The target is a head-tail adaptor protein from Anaerotruncus.

Target sequence: MLNVANLVIDPAFAQNISLYRSSGKWDKGKFISNPPEQLTIIGSVQPAGEKDTIMTPQGNQIQAEVAVYSNSVIHTTRAGNDPGLSDEIEWSGARYRVMRVEDWHDFGYYKALCVRKAGGQ

Starting minibinder sequence: SELDKIIEEGLEALRKAKPDRSDLELAEILEDMINLVIGLTPYLMVKKGLMTEEEGPKEVKELLKIVSRKFKKVKARIKKEENQ

This is the structural model for those sequences.
Amino acid sequence: MLNVANLVIDPAFAQNISLYRSSGKWDKGKFISNPPEQLTIIGSVQPAGEKDTIMTPQGNQIQAEVAVYSNSVIHTTRAGNDPGLSDEIEWSGARYRVMRVEDWHDFGYYKALCVRKAGGQ
Amino acid sequence: SELDKIIEEGLEALRKAKPDRSDLELAEILEDMINLVIGLTPYLMVKKGLMTEEEGPKEVKELLKIVSRKFKKVKARIKKEENQ
């Protein structure tokens, strides 16, 4: 089994995942965002495993709530040439923010670890 | 157990396929693959009306705990071998 993409894009398993992506620019240390773009990616959204932890800015590890497996690129907050905010996904009536992305593209997938947004939609 | 066999056979197959990856990386990938398959099954059952949307995530979480315990032992063994 060398390519996980075959599992997540197969019509029997594939989920359409609503994804919200914000791009923009940094101005004087402040992010000025463009209007959010709504995208659909193909993959699997499921509860995160116990190994799926996220490092906070304070240096603490917390448990991710949701894992997304997809062959599409998923973004966290980024600076540089293509700046933007973390992607958000919609699952089970709630909005989740992508906190960490693992690049396993040589196995056919990206893995996004997400937490529920405050004020949950 | 059957899960133990799946893990050992899976690691051997991954070593042959990706000999340039560390055993610890391969264990992380294999755990992801197993967790993904576990999560896909209840999704299919909900889709076919055999399980409610609320029941699926609960069953997945319980199975993921079992997988995590197995992989903690595997990863600990690998780290010990690497620290020789």

All structures and binding effects described here are predicted by computation, and none has been measured in a laboratory.

Trial 1, p.Val37Leu + p.Tyr43Phe + p.Lys61Val, is predicted to be neutral. In the binder's second helix, Leu37 reaches the target's Leu7, which valine only grazes, and Phe43 keeps the tyrosine's contacts with target Phe13 and Gln15. In the third helix, valine rests on target Pro47 as lysine does. The same surfaces stay largely covered, and the starting design remains the running best.

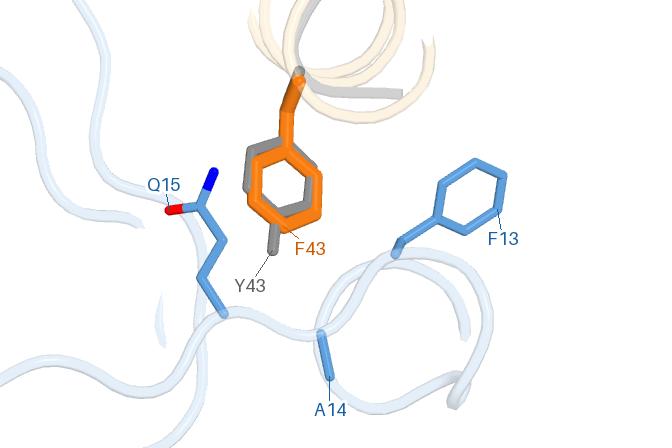
Close-up of p.Tyr43Phe with target Phe13, Ala14 and Gln15, showing the old side chain in gray, the new one in orange and target residues in blue. In every panel, a dashed line is a polar contact in that particular model; the text counts only contacts that most of the models share.

In trial 2, p.Ala17Glu + p.Leu44Ala outperforms the running best in silico, and both replacements are carried forward. Alanine 17, in the binder's first helix, touches target Leu2; glutamate also reaches Met1 and hydrogen-bonds to its backbone. In the second helix, Ala44 still meets target Phe13 despite its smaller size. Binder Lys18 loses a hydrogen bond to the backbone of target Asp106. This trial alone cannot apportion the gain.

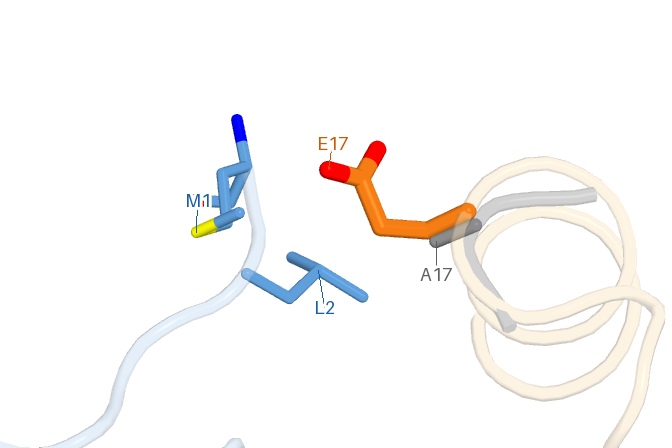
Close-up of p.Ala17Glu with target Met1 and Leu2.

Trial 3, the reversion p.Glu17Ala, makes no appreciable difference in silico. Position 17 loses its hydrogen bond and all steady contact with the target, while binder Leu14 and Met33 settle against target Phe107. Since the glutamate is dispensable, the preceding gain probably comes from Ala44, perhaps because a smaller side chain fits more easily beside target Phe13. The running best retains Glu17.

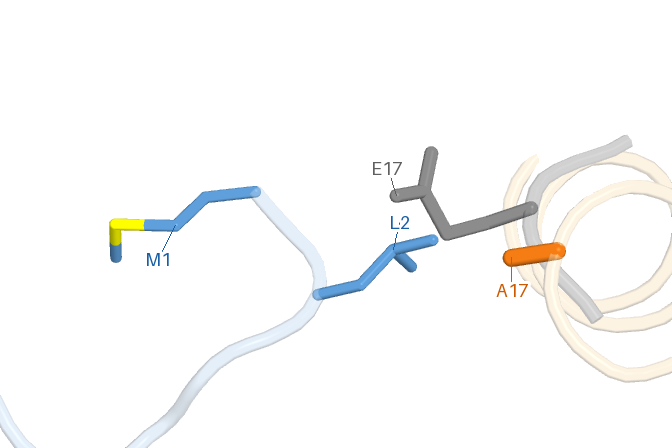
Close-up of p.Glu17Ala with target Met1 and Leu2.

With p.Glu17Lys + p.Leu36Phe + p.Lys65Glu, trial 4 is predicted to bind worse and is discarded. Lys17 lets go of target Met1 and Leu2. In the second helix, Phe36 adds target Val4 and Ser44 to the leucine's partners, Leu7, Val8 and Tyr69, but binder Asp32 loses touch with Tyr69. In the third helix, Glu65 puts a negative charge beside target Glu50. Crowding and repulsion are both plausible costs.

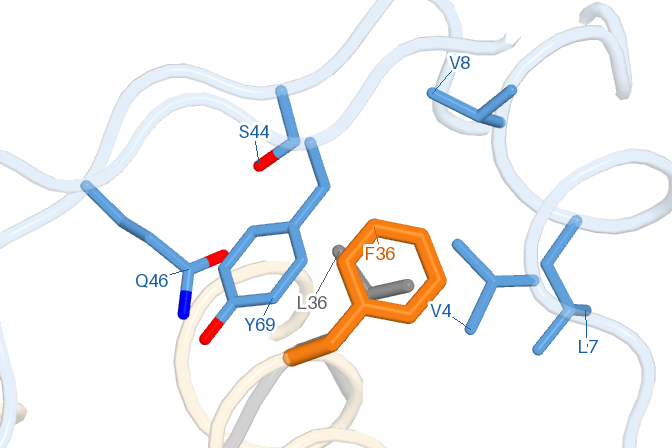
Close-up of p.Leu36Phe with target Val4, Leu7, Val8, Ser44, Gln46 and Tyr69.

Trial 5, p.Ala13Glu + p.Arg21Ile + p.Ile29Val, is predicted to be beneficial and becomes the running best. Glu13, in the first helix, lies against target Leu2, which alanine scarcely reaches. Loop residue 21 trades a salt bridge with target Asp106 and contact with Trp104 for nonpolar contact with Phe107. Val29, in the second helix, keeps both target aromatics as partners, and binder Leu14, Leu26 and Met33 also close around Phe107. Better enclosure of that ring may outweigh the lost ion pair, though no single replacement can be credited.

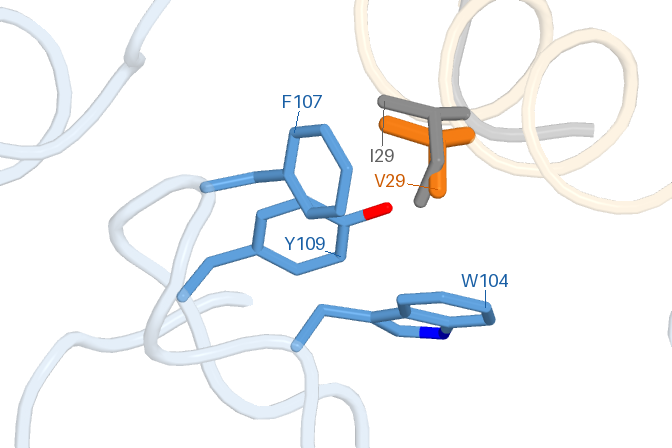
Close-up of p.Ile29Val with target Trp104, Phe107 and Tyr109.

Trial 6, p.Leu14Ile + p.Val37Ile + p.Lys47Ile, underperforms the running best by a wide margin in silico and is dropped. Leu14 in the first helix spans target Leu2 and Phe107, whereas isoleucine reaches only Phe107, and binder Leu26 also leaves that ring. Position 37 remains marginal to target Leu7, and Ile47, in the second helix, gives up the lysine's faint contact with target Pro11 and Ala14. A loosened hydrophobic cluster may contribute, as may the introduction of β-branched side chains, which helices accommodate less readily.

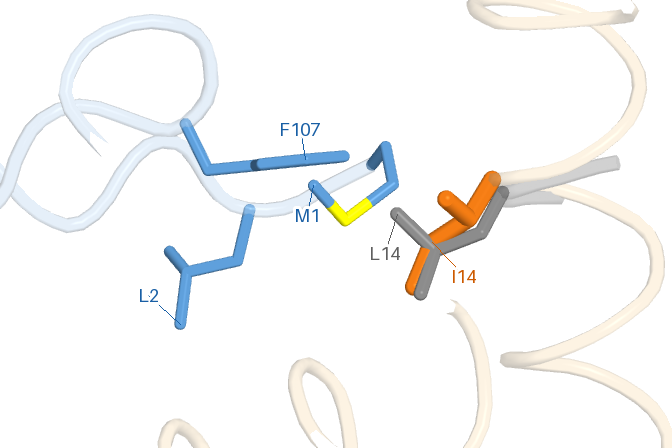
Close-up of p.Leu14Ile with target Met1, Leu2 and Phe107.

The single replacement of trial 7, p.Pro42Ala, is predicted to bind better and joins the running best. Neither residue touches the target steadily, so the effect appears indirect. Proline cannot donate a backbone hydrogen bond, and alanine probably makes the second helix more regular. The neighboring Tyr43 gains contact with target Phe13 and Ala14, although binder Glu28 loses a backbone hydrogen bond to target Lys51.

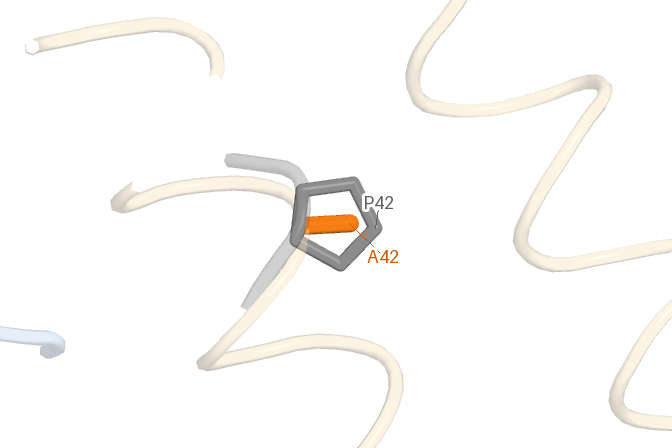
Close-up of p.Pro42Ala, with no target residue near enough to be drawn.

In trial 8, p.Val29Trp + p.Tyr43His + p.Ser68Arg is predicted to be deleterious, so the running best stands. Trp29 adds target Leu2 to its partners, but binder Leu26 loses Phe107 and binder Asp32 loses its close fit against Tyr69 and Tyr109, suggesting that the large ring displaces its neighbors. His43 keeps target Gln15 while releasing Phe13 and Ala14. In the third helix, Arg68 abandons the serine's hydrogen bond to target Glu50 and lies against the positively charged Lys51. Any of these could be costly.

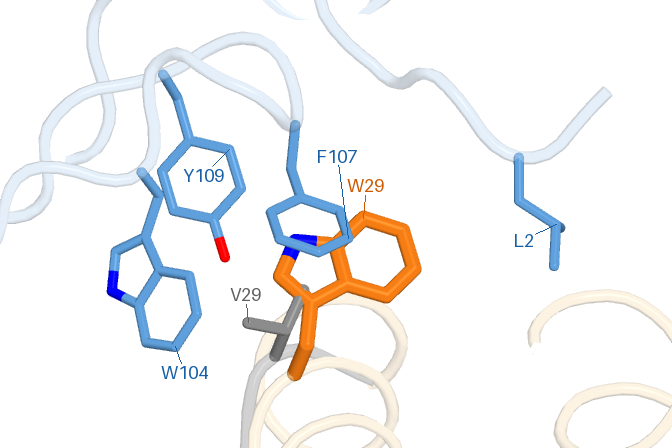
Close-up of p.Val29Trp with target Leu2, Trp104, Phe107 and Tyr109.

Trial 9, p.Ile21Ser + p.Asp32Asn + p.Leu40Phe, underperforms in silico and is set aside. Ser21 hardly reaches target Phe107, and binder Met33 slips off it too. In the second helix, Asn32 keeps a hydrogen bond to target Tyr109 but turns the aspartate's salt bridges with Lys51 and Lys111 into hydrogen bonds, while removing a like charge near Asp52 and Glu102. Phe40 spreads beyond target Leu7, Phe13 and Ser44 to Val8, Ala14 and Gly43. That broader coverage may not repay the lost charge pairing and thinner cover on Phe107.

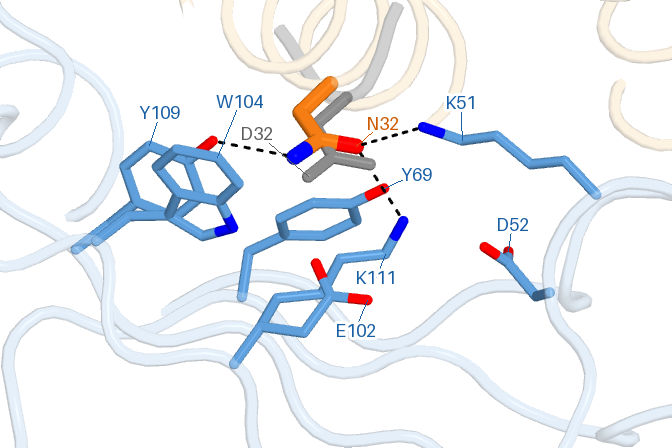
Close-up of p.Asp32Asn with target Lys51, Asp52, Tyr69, Glu102, Trp104, Tyr109 and Lys111.

For trial 10, p.Leu30Ile, the prediction is worse binding, and leucine stays. Either side chain at this second-helix position only brushes target Leu2, so direct contacts explain little. Binder Lys18 gains contact with target Asp106 while binder Leu26 leaves Phe107, hinting that the altered branching disturbs how the binder's own side chains fit together.

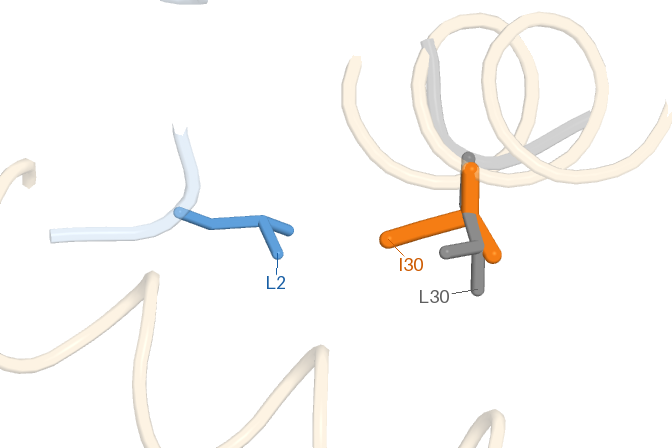
Close-up of p.Leu30Ile with target Leu2.

Trial 11, p.Glu28Trp + p.Pro57Arg + p.Val60Arg, is predicted to be deleterious and is not kept. Trp28, in the second helix, lies along target Lys51, Glu102 and Trp104 and makes hydrogen bonds to the first two, but forfeits the salt bridge with Lys51. In the third helix, Arg57 nearly loses the proline's contact with target Trp91, and Arg60 moves from target Pro47 to Gln46. Long, charged side chains may be poor substitutes for compact ones against these rings.

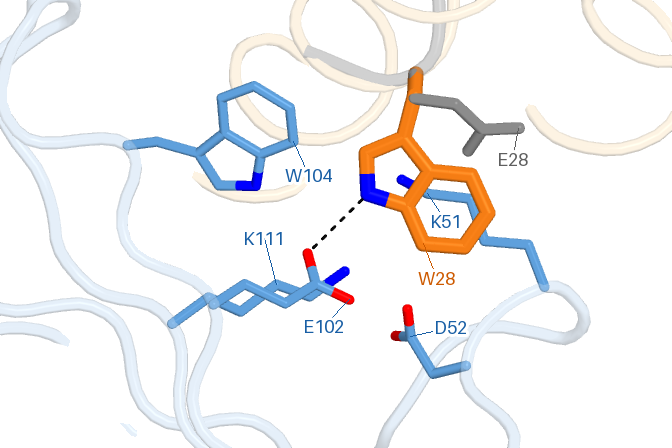
Close-up of p.Glu28Trp with target Lys51, Asp52, Glu102, Trp104 and Lys111.

In trial 12, p.Glu13Tyr + p.Glu17Asp performs on a par with the running best in silico and is not adopted. Tyr13 keeps target Leu2 and adds Met1, including a hydrogen bond to its backbone, while Asp17 touches Met1 as glutamate does. As in trial 3, a hydrogen bond to this possibly mobile end of the target seems to count for little.

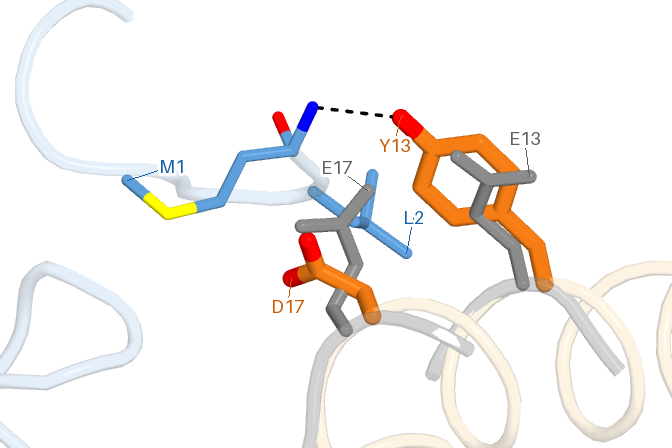
Close-up of p.Glu13Tyr + p.Glu17Asp with target Met1 and Leu2.

Trial 13, p.Glu25Trp, is predicted to be neutral, leaving the running best unchanged. Near the start of the second helix, tryptophan rests against target Trp104, which glutamate only skims, and binder Glu17 regains target Leu2. An aromatic pairing at the rim may bury too little surface to matter.

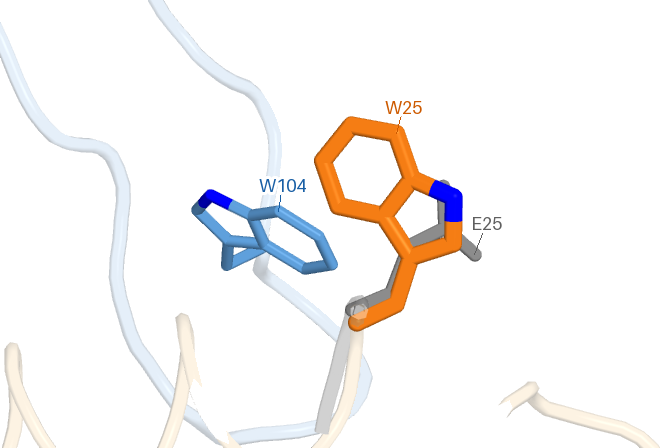
Close-up of p.Glu25Trp with target Trp104.

With p.Lys18Asn + p.Val37Leu + p.Pro57Val, trial 14 is predicted to bind about equally well and is not carried forward. Loop residue 18 still meets target Phe107, position 37 still only grazes Leu7, and Val57 takes over the proline's contact with Trp91. Binder Glu53 gains a hydrogen bond to target Ser92. Valine's compact, nonpolar shape plausibly preserves what arginine at position 57 does not.

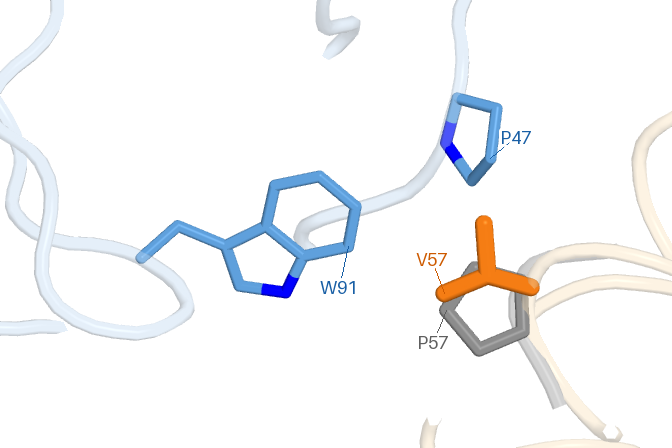
Close-up of p.Pro57Val with target Pro47 and Trp91.

Trial 15, p.Leu36Phe on its own, underperforms the running best in silico, and Leu36 is retained. The ring keeps target Val4, Val8 and Tyr69 and adds Ser44, while binder Tyr43 loses target Ala14. A rigid aromatic probably fits this site less well than leucine despite touching more of it, and may account for part of the loss in trial 4.

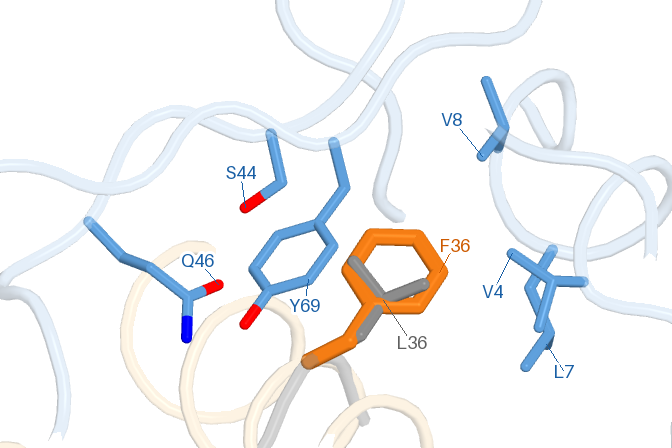
Close-up of p.Leu36Phe with target Val4, Leu7, Val8, Ser44, Gln46 and Tyr69.

In trial 16, p.Leu14Val + p.Glu17Ile is predicted to bind worse and is dropped. Ile17 turns from target Met1 to Phe107. Val14 keeps Phe107 but loses target Leu2, and binder Leu26 again leaves Phe107. The same pattern accompanies Ile14 in trial 6, suggesting that leucine's shape matters here, although neither trial isolates it.

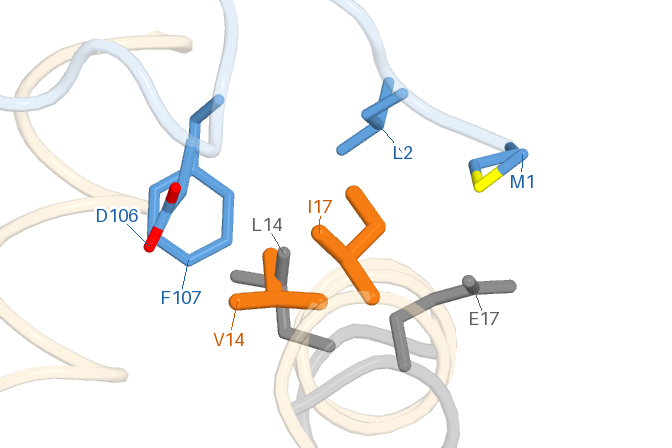
Close-up of p.Leu14Val + p.Glu17Ile with target Met1, Leu2, Asp106 and Phe107.

Trial 17, p.Lys47Arg, is predicted to be neutral, and lysine stays. In the running best, Lys47 now hydrogen-bonds to the backbone of target Pro11 and Ala12, and arginine, another long donor, does the same. Binder Tyr43 loses target Ala14 without evident penalty, so that contact is unlikely to explain trial 15.

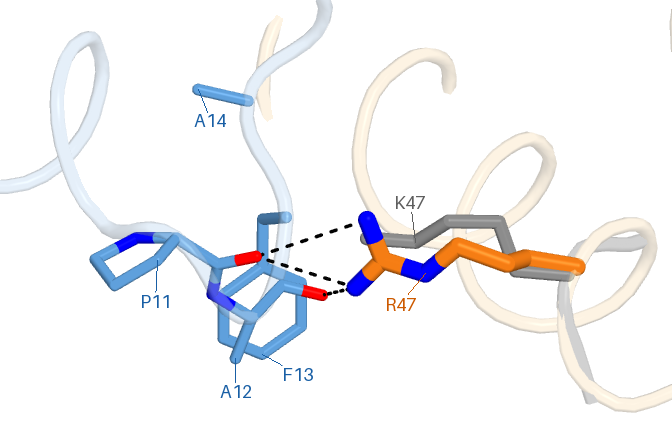
Close-up of p.Lys47Arg with target Pro11, Ala12, Phe13 and Ala14.

Trial 18, p.Val29Ile + p.Leu40Ile + p.Tyr43Phe, underperforms in silico and is discarded. Ile29 keeps target Trp104 and Phe107, but binder Ile21 loses Phe107. Ile40 holds target Leu7 and Phe13 without reaching Ser44, Phe43 loses target Ala14, and binder Lys47 loses its bond to Pro11. Since Phe43 is tolerated in trial 1, the altered shapes at 29 and 40 are the likelier causes.

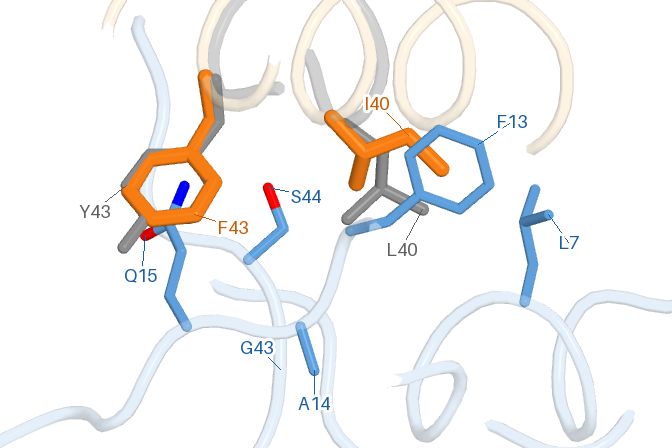
Close-up of p.Leu40Ile + p.Tyr43Phe with target Leu7, Phe13, Ala14, Gln15, Gly43 and Ser44.

The best design overall comes from trial 7 and carries p.Ala13Glu + p.Ala17Glu + p.Arg21Ile + p.Ile29Val + p.Pro42Ala + p.Leu44Ala. It is predicted to bind far better than the starting design, and its interface is modelled with confidence.

Final sequence: SELDKIIEEGLEELRKEKPDISDLELAEVLEDMINLVIGLTAYAMVKKGLMTEEEGPKEVKELLKIVSRKFKKVKARIKKEENQ

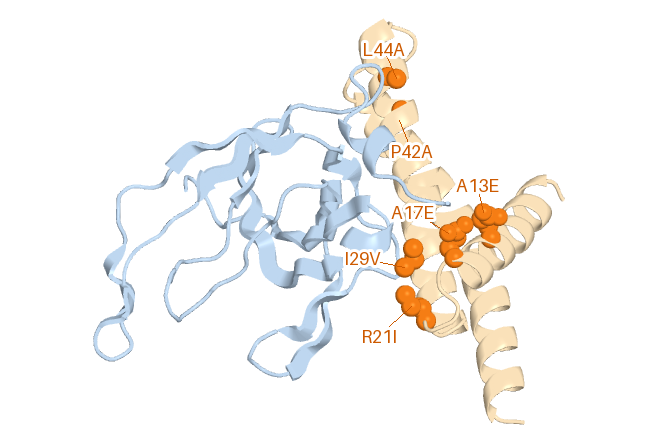
The whole final complex, with the target in pale blue, the binder in pale orange and side chains that differ from the start as orange spheres.

The predictions favor a binder that encloses target Phe107 with well-fitted aliphatic side chains: Leu14, Ile21, Leu26, Val29 and Met33, with Leu14 also reaching target Leu2. Further along the second helix, they favor Leu36 against target Val4, Val8 and Tyr69, Leu40 against Leu7 and Phe13, and a six-membered aromatic ring at 43 and a small residue at 44 beside Phe13. Behind the interface, alanine is preferred to proline at 42 and leucine to isoleucine at 30.

The best-ranked designs also keep acidic binder residues at 28 and 32 facing target Lys51 and Lys111, a long hydrogen-bond donor at 47, compact nonpolar residues at 57 and 60 against target Trp91 and Pro47, and Ser68 bonded to target Glu50, though evidence for these comes mostly from combined replacements. Binder positions 13, 17, 18, 25 and 37 appear more forgiving. The predictions argue against phenylalanine at 36 and, less directly, against β-branching at 14 or 40, larger aromatics at 29 or 40, and an acid beside target Glu50. Throughout, they favor a side chain that fits its site over one that merely touches more of the target.